A phenylalanine on a loop near the N-terminus is the most distinctive residue of this site, an aromatic ring among mostly polar neighbors. It belongs to our target, a bacterial DUF309 domain-containing protein, and the binder is an antibody Fv. All structures and outcomes here are computed, with each effect coming from a comparison of predicted interfaces rather than a measurement.

Target sequence: MEPEFITPNSQRYSVRPFPAYRHLPFTNAHPFLDQDGHSYGEKLTPVDSFTTQNWHHCDEYLYSIDLFNHGFWWEAHERLKYVSIGAGRESEIGQFVQGLIQIAAALLKHFMQEETGASTLAELGAKRLQTFTGLYLGIDVDTLLAQLQDCLKTADAKYPQIHLVIS

Starting Fv: VH: QVQLQQSGPGLVKPSGTLSLTCAVSGASISSNSYWSWVRQSPGRGLEWIGGIAGNGRKFYSPSLKSRVTMSVDQPKNQFSLHLTSVTAADTAVYYCARKDDVDEYWGQGTLVTVSS VL: DIQLTQSPSSLSVSVGDRVTITCRASQAVFYELAWYQQKPGKAPKLLLYADGIRASGVPSRFSGSGSGTDFTLTISSLQPEDFATYYCQHNSNYQFFGGGTKVEIK

Predicted complex (target, then binder):
């Protein structure tokens, strides 16, 4: 089944090709651990620097947003772990990215019809993000949280997408 | 209610094959579902043996991979474990389970003894 | 392969004690770490999933915390029914368990 999105064919921020498949835990190959996984042999490392001044130059972040916007939620949350670690987990930026990780995981669970886990992770992610008003790391936080809430309320809802704003 | 009922012999000779079946009631084995086998030697910790998705995709513990086969029989709503070339080290309580990160269901457990 | 190292391997404690059990993963495992309780002769029971979310029917005295590679299960005030062995588990296609921590009466 393919997810439906609010805006079909959303803008790409990275030139990197999408993975060969969306990982759905328990149903297909683990991307990094299985020999037939789409990222087998790739090693993820913390990004070197990730700040409010340079986020728009960080390809791992931009690629993670592309992944999020196209339903590669497992891949987005996995790569965002290394953005969060690179920013420092206890930092303001690290905590914001942690919220994005939770939202991606929530959307994955919702897609897999695991609604209790989806609701719980979405609440945790929203709680983290709601302390950041306006634009943060290019993200309109209020818009994202509204889209998330709408998505989880109905089985036929369209999935959220992040439209990065560079100012 | 989802229930898992295990069946299979409790005594296996060395170098033989351990074979267990888990019958599922209260739900159908679907392509999104994941079914696993776990064992526990007497007085020891839990050891994950492997899992099989409803679509037939298999994932085996690396330490057992060369000796393990799992299968799904969708018409019978059952999944099975086969472990070849058994030794006394394979004596354990074997559990089947339906596990994801929210819900879990376990079979009743089967003690399998490997002895002459 | 993800390896999970639990500590301690056993605890001798009294009812009412605060109990802390740790699990260290060989690689980062965000939102894929679960905790199980097992009593003798019984199948394991899921306590916490996704790094610390309580499973249905699990009392609030059980909590989980941690990030990346270091995770903690806490029992805030041990009850008589909590004497058991506790396992962490990486909950992915490969569902490896930690070595277990036996919580015994002092």
């Amino acid at each position: 089944m393919e997810p439906e999105f609010i805006t079909p064919n959303s803008q790409r921020y990275s030139v990197r090709p999408f993975p060969a498949y969306r990982h759905l835990p328990f149903t297909n190959a683990h991307p990094f651990l299985d020999q037939d996984g789409h990222s087998y042999g790739e090693k993820l490392t913390p990004v070197d620097s990730f700040t409010t001044q340079n986020w728009h130059h960080c390809d791992e972040y931009l690629y993670s947003i592309d992944l999020f916007n196209h339903g590669f939620w497992w891949e987005a949350h996995e790569r965002l772990k290394y953005v969060s670690i690179g920013a420092g987990r206890e930092s303001e930026i690290g905590q914001f990215v942690q919220g994005l990780i939770q939202i991606a995981a929530a959307l994955l669970k919702h897609f897999m019809q695991e609604e209790t886990g989806a609701s719980t992770l979405a609440e945790l992610g929203a709680k983290r993000l709601q302390t950041f008003t306006g634009l943060y790391l290019g993200i309109d936080v209020d818009t994202l949280l509204a889209q998330l809430q709408d998505c989880l309320k109905t089985a036929d809802a369209k999935y959220p997408q992040i439209h990065l704003v560079i100012s | 209610q989802v229930q898992l009922q295990q069946s299979g012999p409790g005594l296996v000779k060395p170098s033989g094959t351990l074979s267990l079946t888990c019958a599922v009631s209260g739900a159908s084995i679907s392509s999104n579902s994941y079914w696993s086998w776990v064992r526990q030697s007497p007085g020891r910790g839990l050891e994950w043996i492997g899992g099989i998705a409803g679509n037939g995709r298999k994932f085996y513990s690396p330490s057992l991979k060369s000796r393990v086969t799992m299968s799904v029989d969708q018409p019978k709503n059952q999944f099975s474990l086969h472990l070849t070339s058994v030794t006394a080290a394979d004596t354990a309580v074997y559990y089947c389970a339906r596990k994801d990160d929210v819900d879990e269901y376990w079979g009743q457990g089967t003690l399998v003894t490997v002895s002459s | 392969d993800i390896q999970l190292t639990q500590s301690p391997s056993s605890l001798s404690v009294s009812v009412g004690d605060r109990v802390t059990i740790t699990c260290r993963a060989s690689q980062a495992v965000f939102y894929e770490l679960a905790w199980y309780q097992q009593k003798p002769g019984k199948a394991p029971k899921l306590l916490l999933y996704a790094d610390g979310i309580r499973a249905s029917g699990v009392p609030s005295r059980f909590s989980g915390s941690g990030s990346g590679t270091d995770f903690t299960l806490t029992i805030s005030s041990l009850q008589p029914e909590d004497f058991a062995t506790y396992y962490c588990q990486h909950n992915s296609n490969y569902q490896f368990f930690g070595g277990g921590t036996k919580v015994e009466i002092k």

Numbering runs sequentially along each chain, without an antibody scheme. That phenylalanine is target Phe26, and VH Tyr34 rests against it. CDR-H2 and CDR-L3 hydrogen-bond to the surrounding backbone, CDR-L1 and CDR-L2 lie on the target's helices, and VH Asp101 forms a salt bridge with target Lys109. This design is the current lead as we begin.

A quick pass on VH Tyr34→Phe, in CDR-H1: it seems to help predicted binding. The ring still packs against target Phe26, so shedding the hydroxyl may simply give that residue a more hydrophobic partner. Elsewhere, VH Asp101 trades its salt bridge with target Lys109 for a hydrogen bond to the backbone of Thr116, and VL Phe30 reaches target Ile101. The change is carried forward.

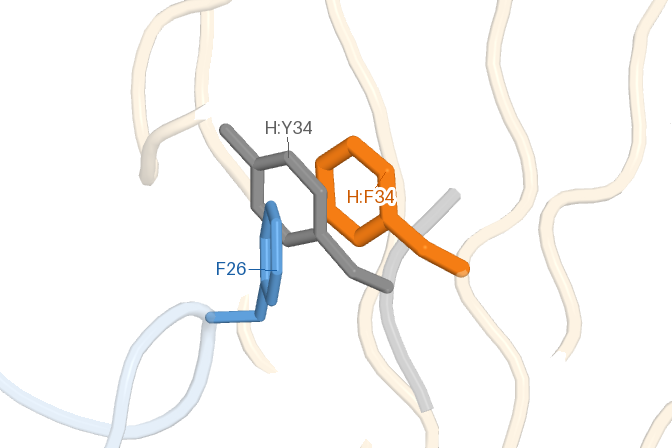
VH Tyr34→Phe beside target Phe26, with the old side chain gray, the new one orange and target residues blue. In every panel, a dashed line is a polar contact in that particular model; only those that persist from model to model count as bonds in the text.

With VL Asn93→His, in CDR-L3, modelled engagement with the target likely fades. The asparagine hydrogen-bonds to the backbone of target Phe26 and Asn28, whereas histidine lies against His30 and bonds to Asp34. A compact amide apparently suits this stretch of main chain better, so Asn93 stays.

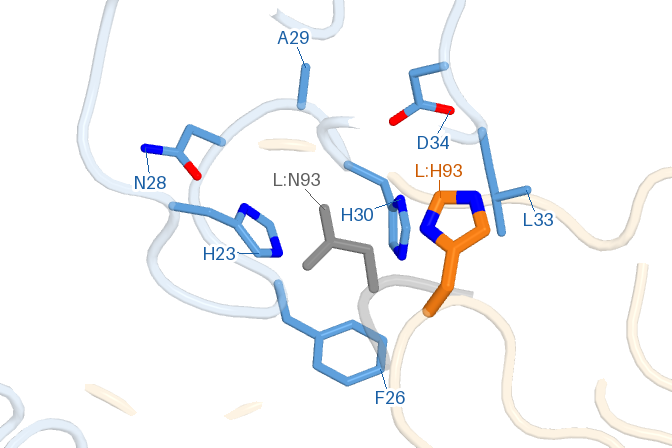
VL Asn93→His among target His23, Phe26, Asn28, His30 and Asp34.

VH Asp101→His, in CDR-H3, appears to impair predicted binding. The aspartate sits close to the like charge of target Glu114, but it also accepts hydrogen bonds from the backbone of Glu115, Thr116 and Gly117, at the start of a helix. Histidine bonds to the backbone of target Gln113 instead, and VH Val102 loses Thr116. I infer that capping the helix is worth more than relieving the repulsion. We keep the aspartate.

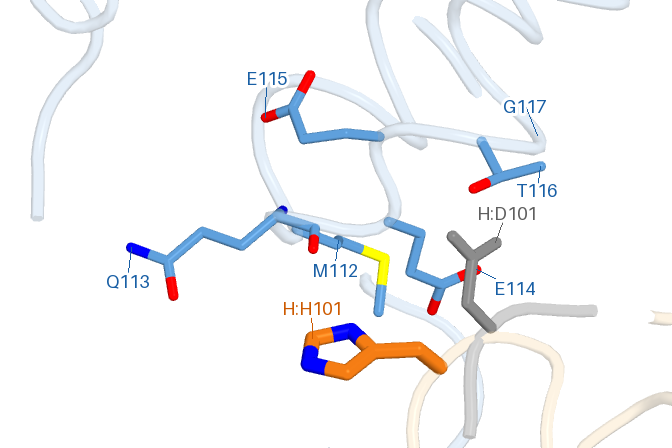
VH Asp101→His along the target segment from Met112 to Gly117.

The computed effect of VH Ala53→Arg, in CDR-H2, is greatly reduced engagement relative to the current lead. Alanine only grazes target Phe26, while arginine packs against it and bonds to its backbone. However, VH Asn55 loses its bond to the backbone of target Thr27, which VH Arg57 takes over, and VH Asp101 loses its bond to Thr116. The long side chain probably crowds its neighbors, and it is dropped.

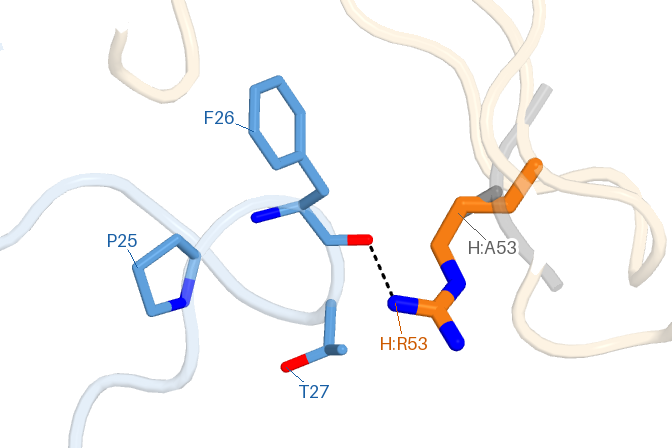
VH Ala53→Arg next to target Pro25, Phe26 and Thr27.

Here's my read on VL Tyr31→Phe, in CDR-L1: probably a gain in predicted affinity. The tyrosine lies on target Ile101 and Gln102, and phenylalanine keeps those contacts while adding Gln98. Without a hydroxyl to accommodate, the ring may settle more comfortably onto the helix. Alongside it, VL Phe30 moves from target Ile101 to Ile85, and VL Glu32 switches its hydrogen bond from Trp74 to His77. This becomes the current lead.

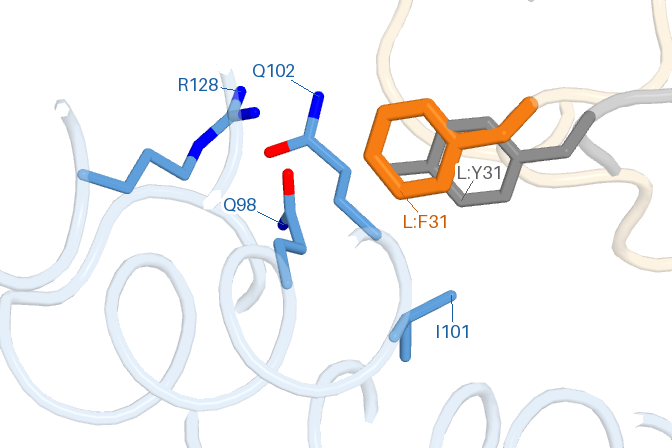
VL Tyr31→Phe with target Gln98, Ile101, Gln102 and Arg128.

At first pass, VH Ser33→Arg, in CDR-H1, seems to hurt modelled binding. Neither side chain makes a lasting contact with the target, so the effect is presumably indirect. VH Asp101 returns to target Lys109, giving up its backbone bond to Glu115 and its packing on Thr116. The serine stays.

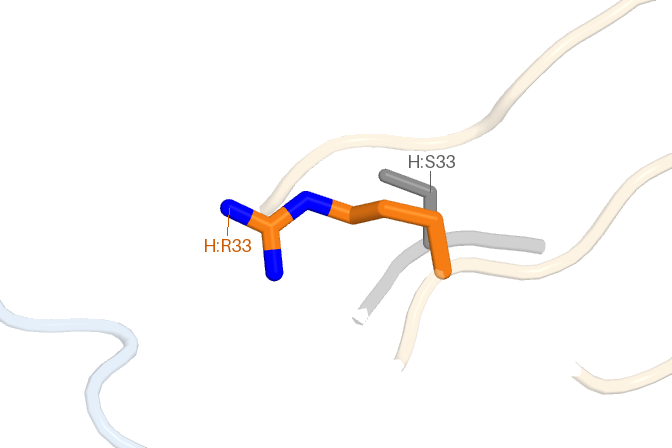
VH Ser33→Arg, with no target residue close enough to be drawn.

The VH Phe34→Asn variant's predicted engagement likely fades sharply. Asparagine still meets target Phe26, but a small polar amide offers far less nonpolar surface than a ring. VH Asp101 also loses its backbone bonds to target Glu115 and Thr116, suggesting that position 34 helps seat CDR-H3. Phe34 is retained.

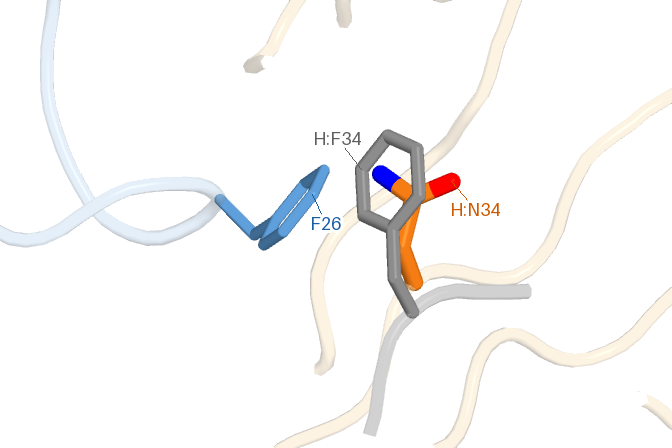
VH Phe34→Asn facing target Phe26.

VH Ala53→Leu appears to impair computed binding severely. Leucine presses on target Phe26 and Thr27, which alanine merely brushes, and the Fv shifts on the target. VH Asn55 loses the Thr27 backbone, VH Arg57 leaves target Ala29, and VH Asp101 no longer packs on Glu114. Since a charged and a hydrophobic replacement both fare badly, bulk is the likely problem. The lead is unchanged.

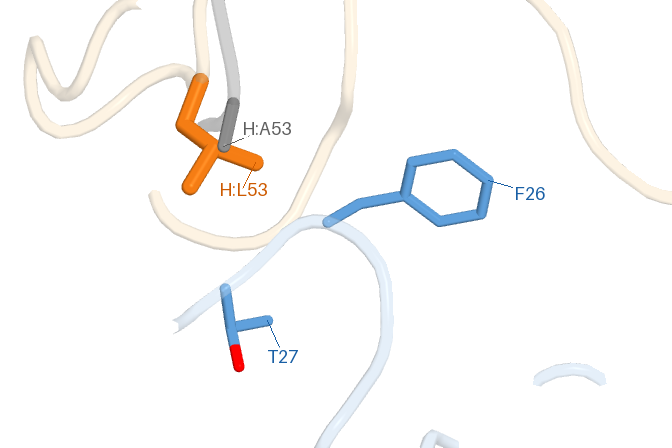
VH Ala53→Leu beside target Phe26 and Thr27.

For VH Asn55→Asp, in CDR-H2, modelled engagement falls far below the current lead's. Asparagine hydrogen-bonds to the backbone of target Thr27, while aspartate hardly reaches the loop. The shapes are similar, but a carboxylate cannot donate a hydrogen bond, which may be what this backbone requires. VH Arg57 picks up the Thr27 bond and leaves Ala29, and VL Phe31 and Glu32 lose target Gln98 and His77, respectively. We keep Asn55.

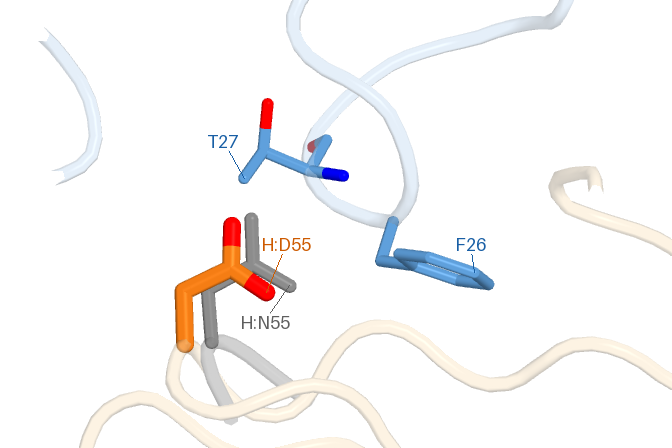
VH Asn55→Asp near target Phe26 and Thr27.

My read on VL Asn91→Asp together with VL Ser92→Asp, in CDR-L3, is a probable gain in computed affinity. Both original residues only skim target Phe26. Asp91 has no steady contact, and Asp92 lightly touches Phe26, His30 and Trp74. The clearer differences lie nearby: VH Arg57 gains a salt bridge to target Asp34, and VL Asn93 exchanges its Asn28 backbone bond for a bond to His23 and packing on His30, although VL Ala28 leaves target Tyr82. The pair may work by repositioning its neighbors, and neither change can be credited alone. Both join the current lead.

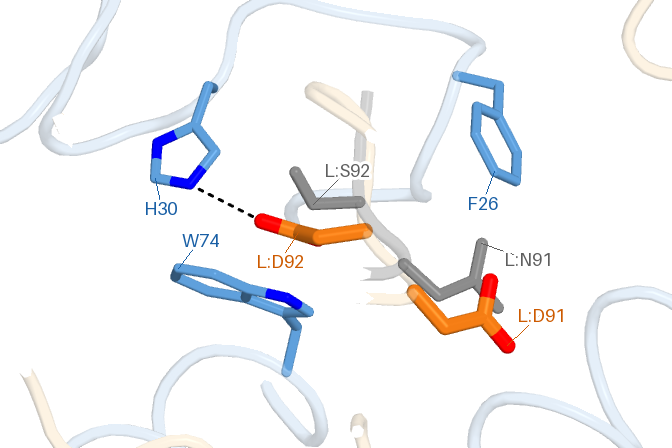
VL Asn91→Asp and Ser92→Asp with target Phe26, His30 and Trp74.

On a quick look, VL Val29→Ile, in CDR-L1, seems neutral for predicted binding. Either residue makes only glancing contact with target Lys81, so the extra carbon apparently finds nothing useful to do. Valine remains.

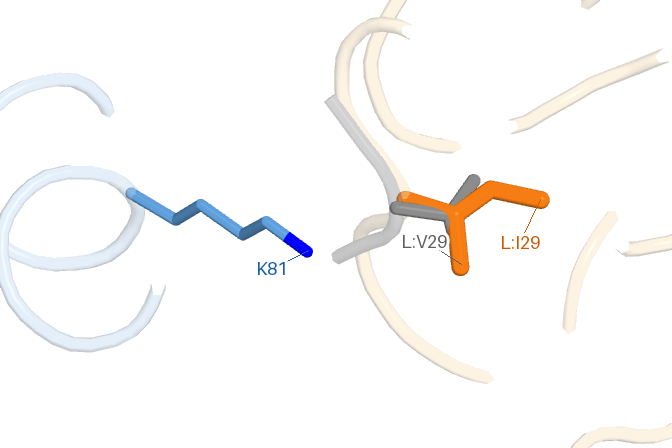
VL Val29→Ile near target Lys81.

With VH Ala53→Gly, modelled engagement likely remains steady. In the current lead the alanine methyl packs on target Phe26. Glycine gives up most of that contact, while VH Asn55 settles against target Thr27. Smallness therefore seems to matter more here than the methyl itself, and alanine stays.

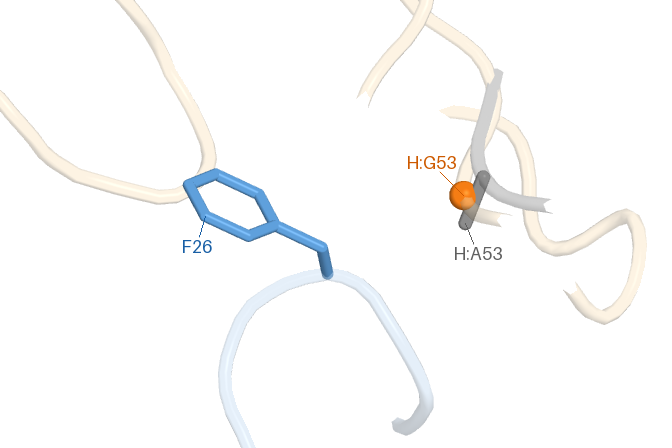
VH Ala53→Gly next to target Phe26.

VL Phe30→Trp, in CDR-L1, appears to weaken predicted binding substantially. Phenylalanine packs against target Lys81, Ile85, Arg89 and Gln98. Tryptophan keeps these, adds Ser84, and bonds through its own backbone to Lys81. Yet VL Phe31 loses target Gln102, VL Glu32 loses His77, and the salt bridge from VH Arg57 to target Asp34 breaks. The larger ring seems to win its contacts at the expense of the wider fit, so it is not kept.

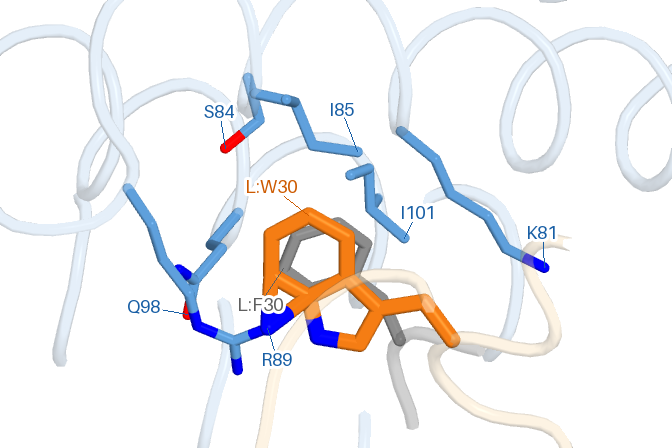
VL Phe30→Trp among target Lys81, Ser84, Ile85, Arg89, Gln98 and Ile101.

The computed effect of VH Lys99→Ser, in CDR-H3, is much lower engagement than the current lead's. Lysine packs against target Phe26, plausibly through its long aliphatic stem, and serine makes no steady contact. VH Phe59 also leaves Phe26, VH Arg57 loses target Asp34, and VH Asp101 again takes up Lys109 while losing the Glu115 backbone. Lys99 stays.

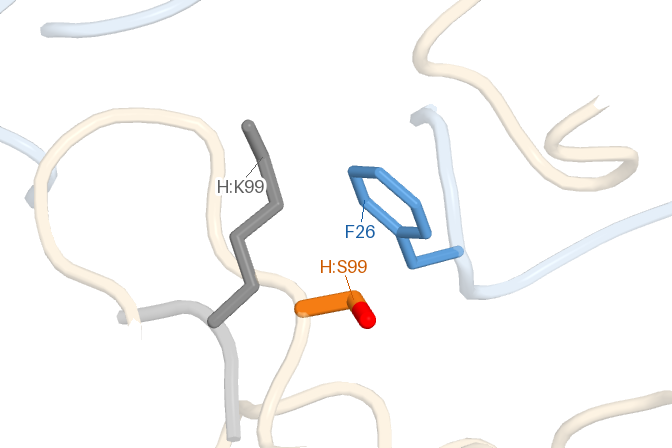
VH Lys99→Ser beside target Phe26.

I read VH Phe34→Ser combined with VL Ala28→Ile as a probable loss in predicted affinity. Serine still touches target Phe26, and isoleucine, in CDR-L1, packs on target Lys81 and Tyr82, which alanine scarcely reaches. VL Asn93 loses its bond to target His23. Given the earlier asparagine result I suspect the missing ring, but this round cannot separate the changes. Neither is kept.

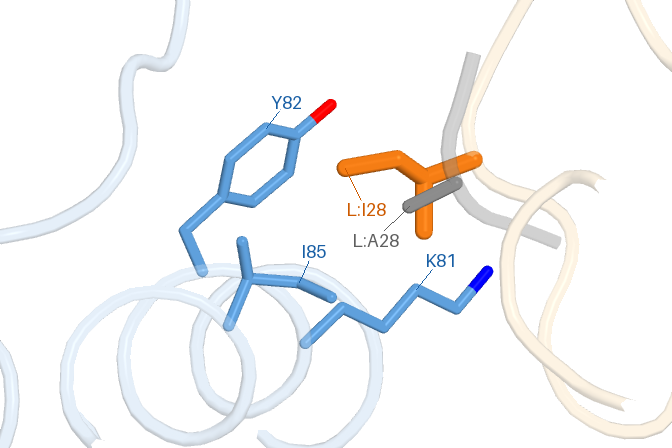
VL Ala28→Ile with target Lys81, Tyr82 and Ile85.

A quick pass on VH Ser33→Arg with VH Phe34→Tyr: together they seem neutral for modelled binding. Arginine just reaches target Gln113, and tyrosine packs on Phe26 as phenylalanine does. VH Phe59 moves from target Phe26 to Asn28, and VL Asn93 loses His23 and His30. Arg33 and Tyr34 were each the less favored option in earlier backgrounds, and the contacts do not explain why the pair breaks even. The current lead stands.

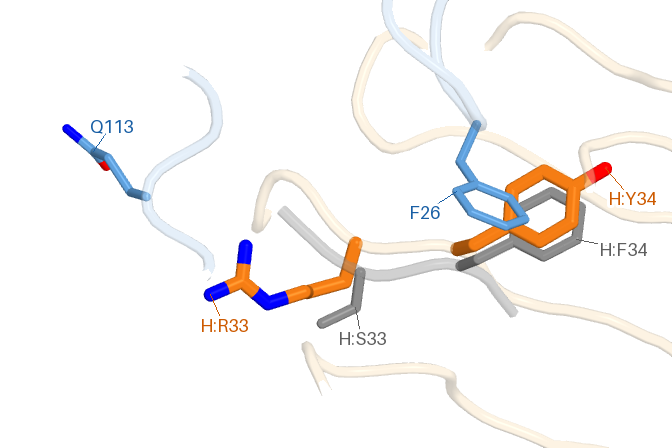
VH Ser33→Arg and Phe34→Tyr with target Phe26 and Gln113.

For VH Phe34→Met with VH Lys99→Phe, computed engagement likely fades steeply. Methionine maintains contact with target Phe26, but the new ring at 99 has no steady partner, and the Fv shifts. VH Arg57 loses target Asp34, and VH Asp101 loses the backbone of Glu115 and Thr116. Either change could be responsible, though both serine and phenylalanine at 99 miss the Phe26 contact that lysine makes. Both changes are dropped.

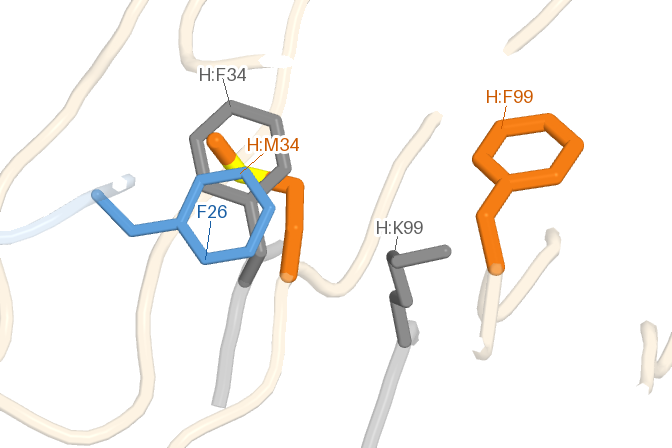
VH Phe34→Met and Lys99→Phe around target Phe26.

The best design overall carries VH Tyr34→Phe with VL Tyr31→Phe, Asn91→Asp and Ser92→Asp. It is predicted to bind far better than the starting Fv, and its interface is modelled with confidence.

Final Fv: VH: QVQLQQSGPGLVKPSGTLSLTCAVSGASISSNSFWSWVRQSPGRGLEWIGGIAGNGRKFYSPSLKSRVTMSVDQPKNQFSLHLTSVTAADTAVYYCARKDDVDEYWGQGTLVTVSS VL: DIQLTQSPSSLSVSVGDRVTITCRASQAVFFELAWYQQKPGKAPKLLLYADGIRASGVPSRFSGSGSGTDFTLTISSLQPEDFATYYCQHDDNYQFFGGGTKVEIK

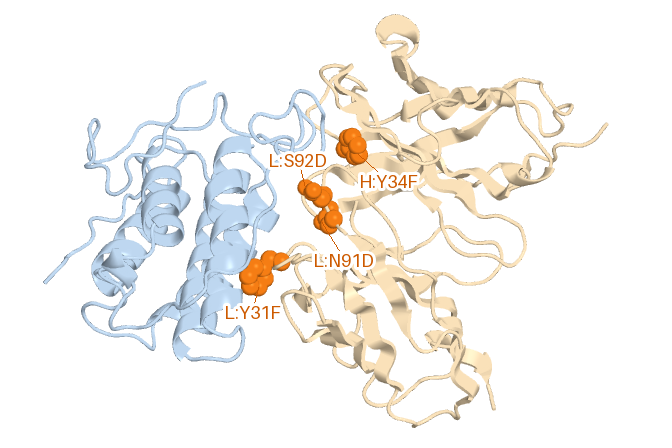
The whole final complex, with the target pale blue, the binder pale orange and side chains that differ from the start as orange spheres.

What the predictions favor, first, is a close-fitting enclosure for target Phe26: an aromatic ring at VH 34, preferably phenylalanine, the long lysine at VH 99, and alanine or glycine at VH 53. VH Phe59 also lines it, though it was never varied. The surrounding loop favors asparagines at VH 55 and VL 93 for backbone hydrogen bonds. Its acidic Asp34 and Asp36 pair with VH Arg57, an arrangement that appears once VL 91 and 92 are both aspartate.

On the helices, the predictions favor phenylalanines at VL 30 and 31, covering target Ile85, Ile101 and their neighbors, with VL Glu32 meeting target His77 and Lys81. They also favor aspartate at VH 101 against the backbone of target Glu115 to Gly117, despite nearby Glu114.

The things to avoid are bulk at VH 53, tryptophan at VL 30, small polar residues at VH 34 or 99, an acid at VH 55, and histidine at VH 101 or VL 93. Against this target, a larger side chain often makes new contacts and still lowers predicted binding, so judge each change by what its neighbors keep.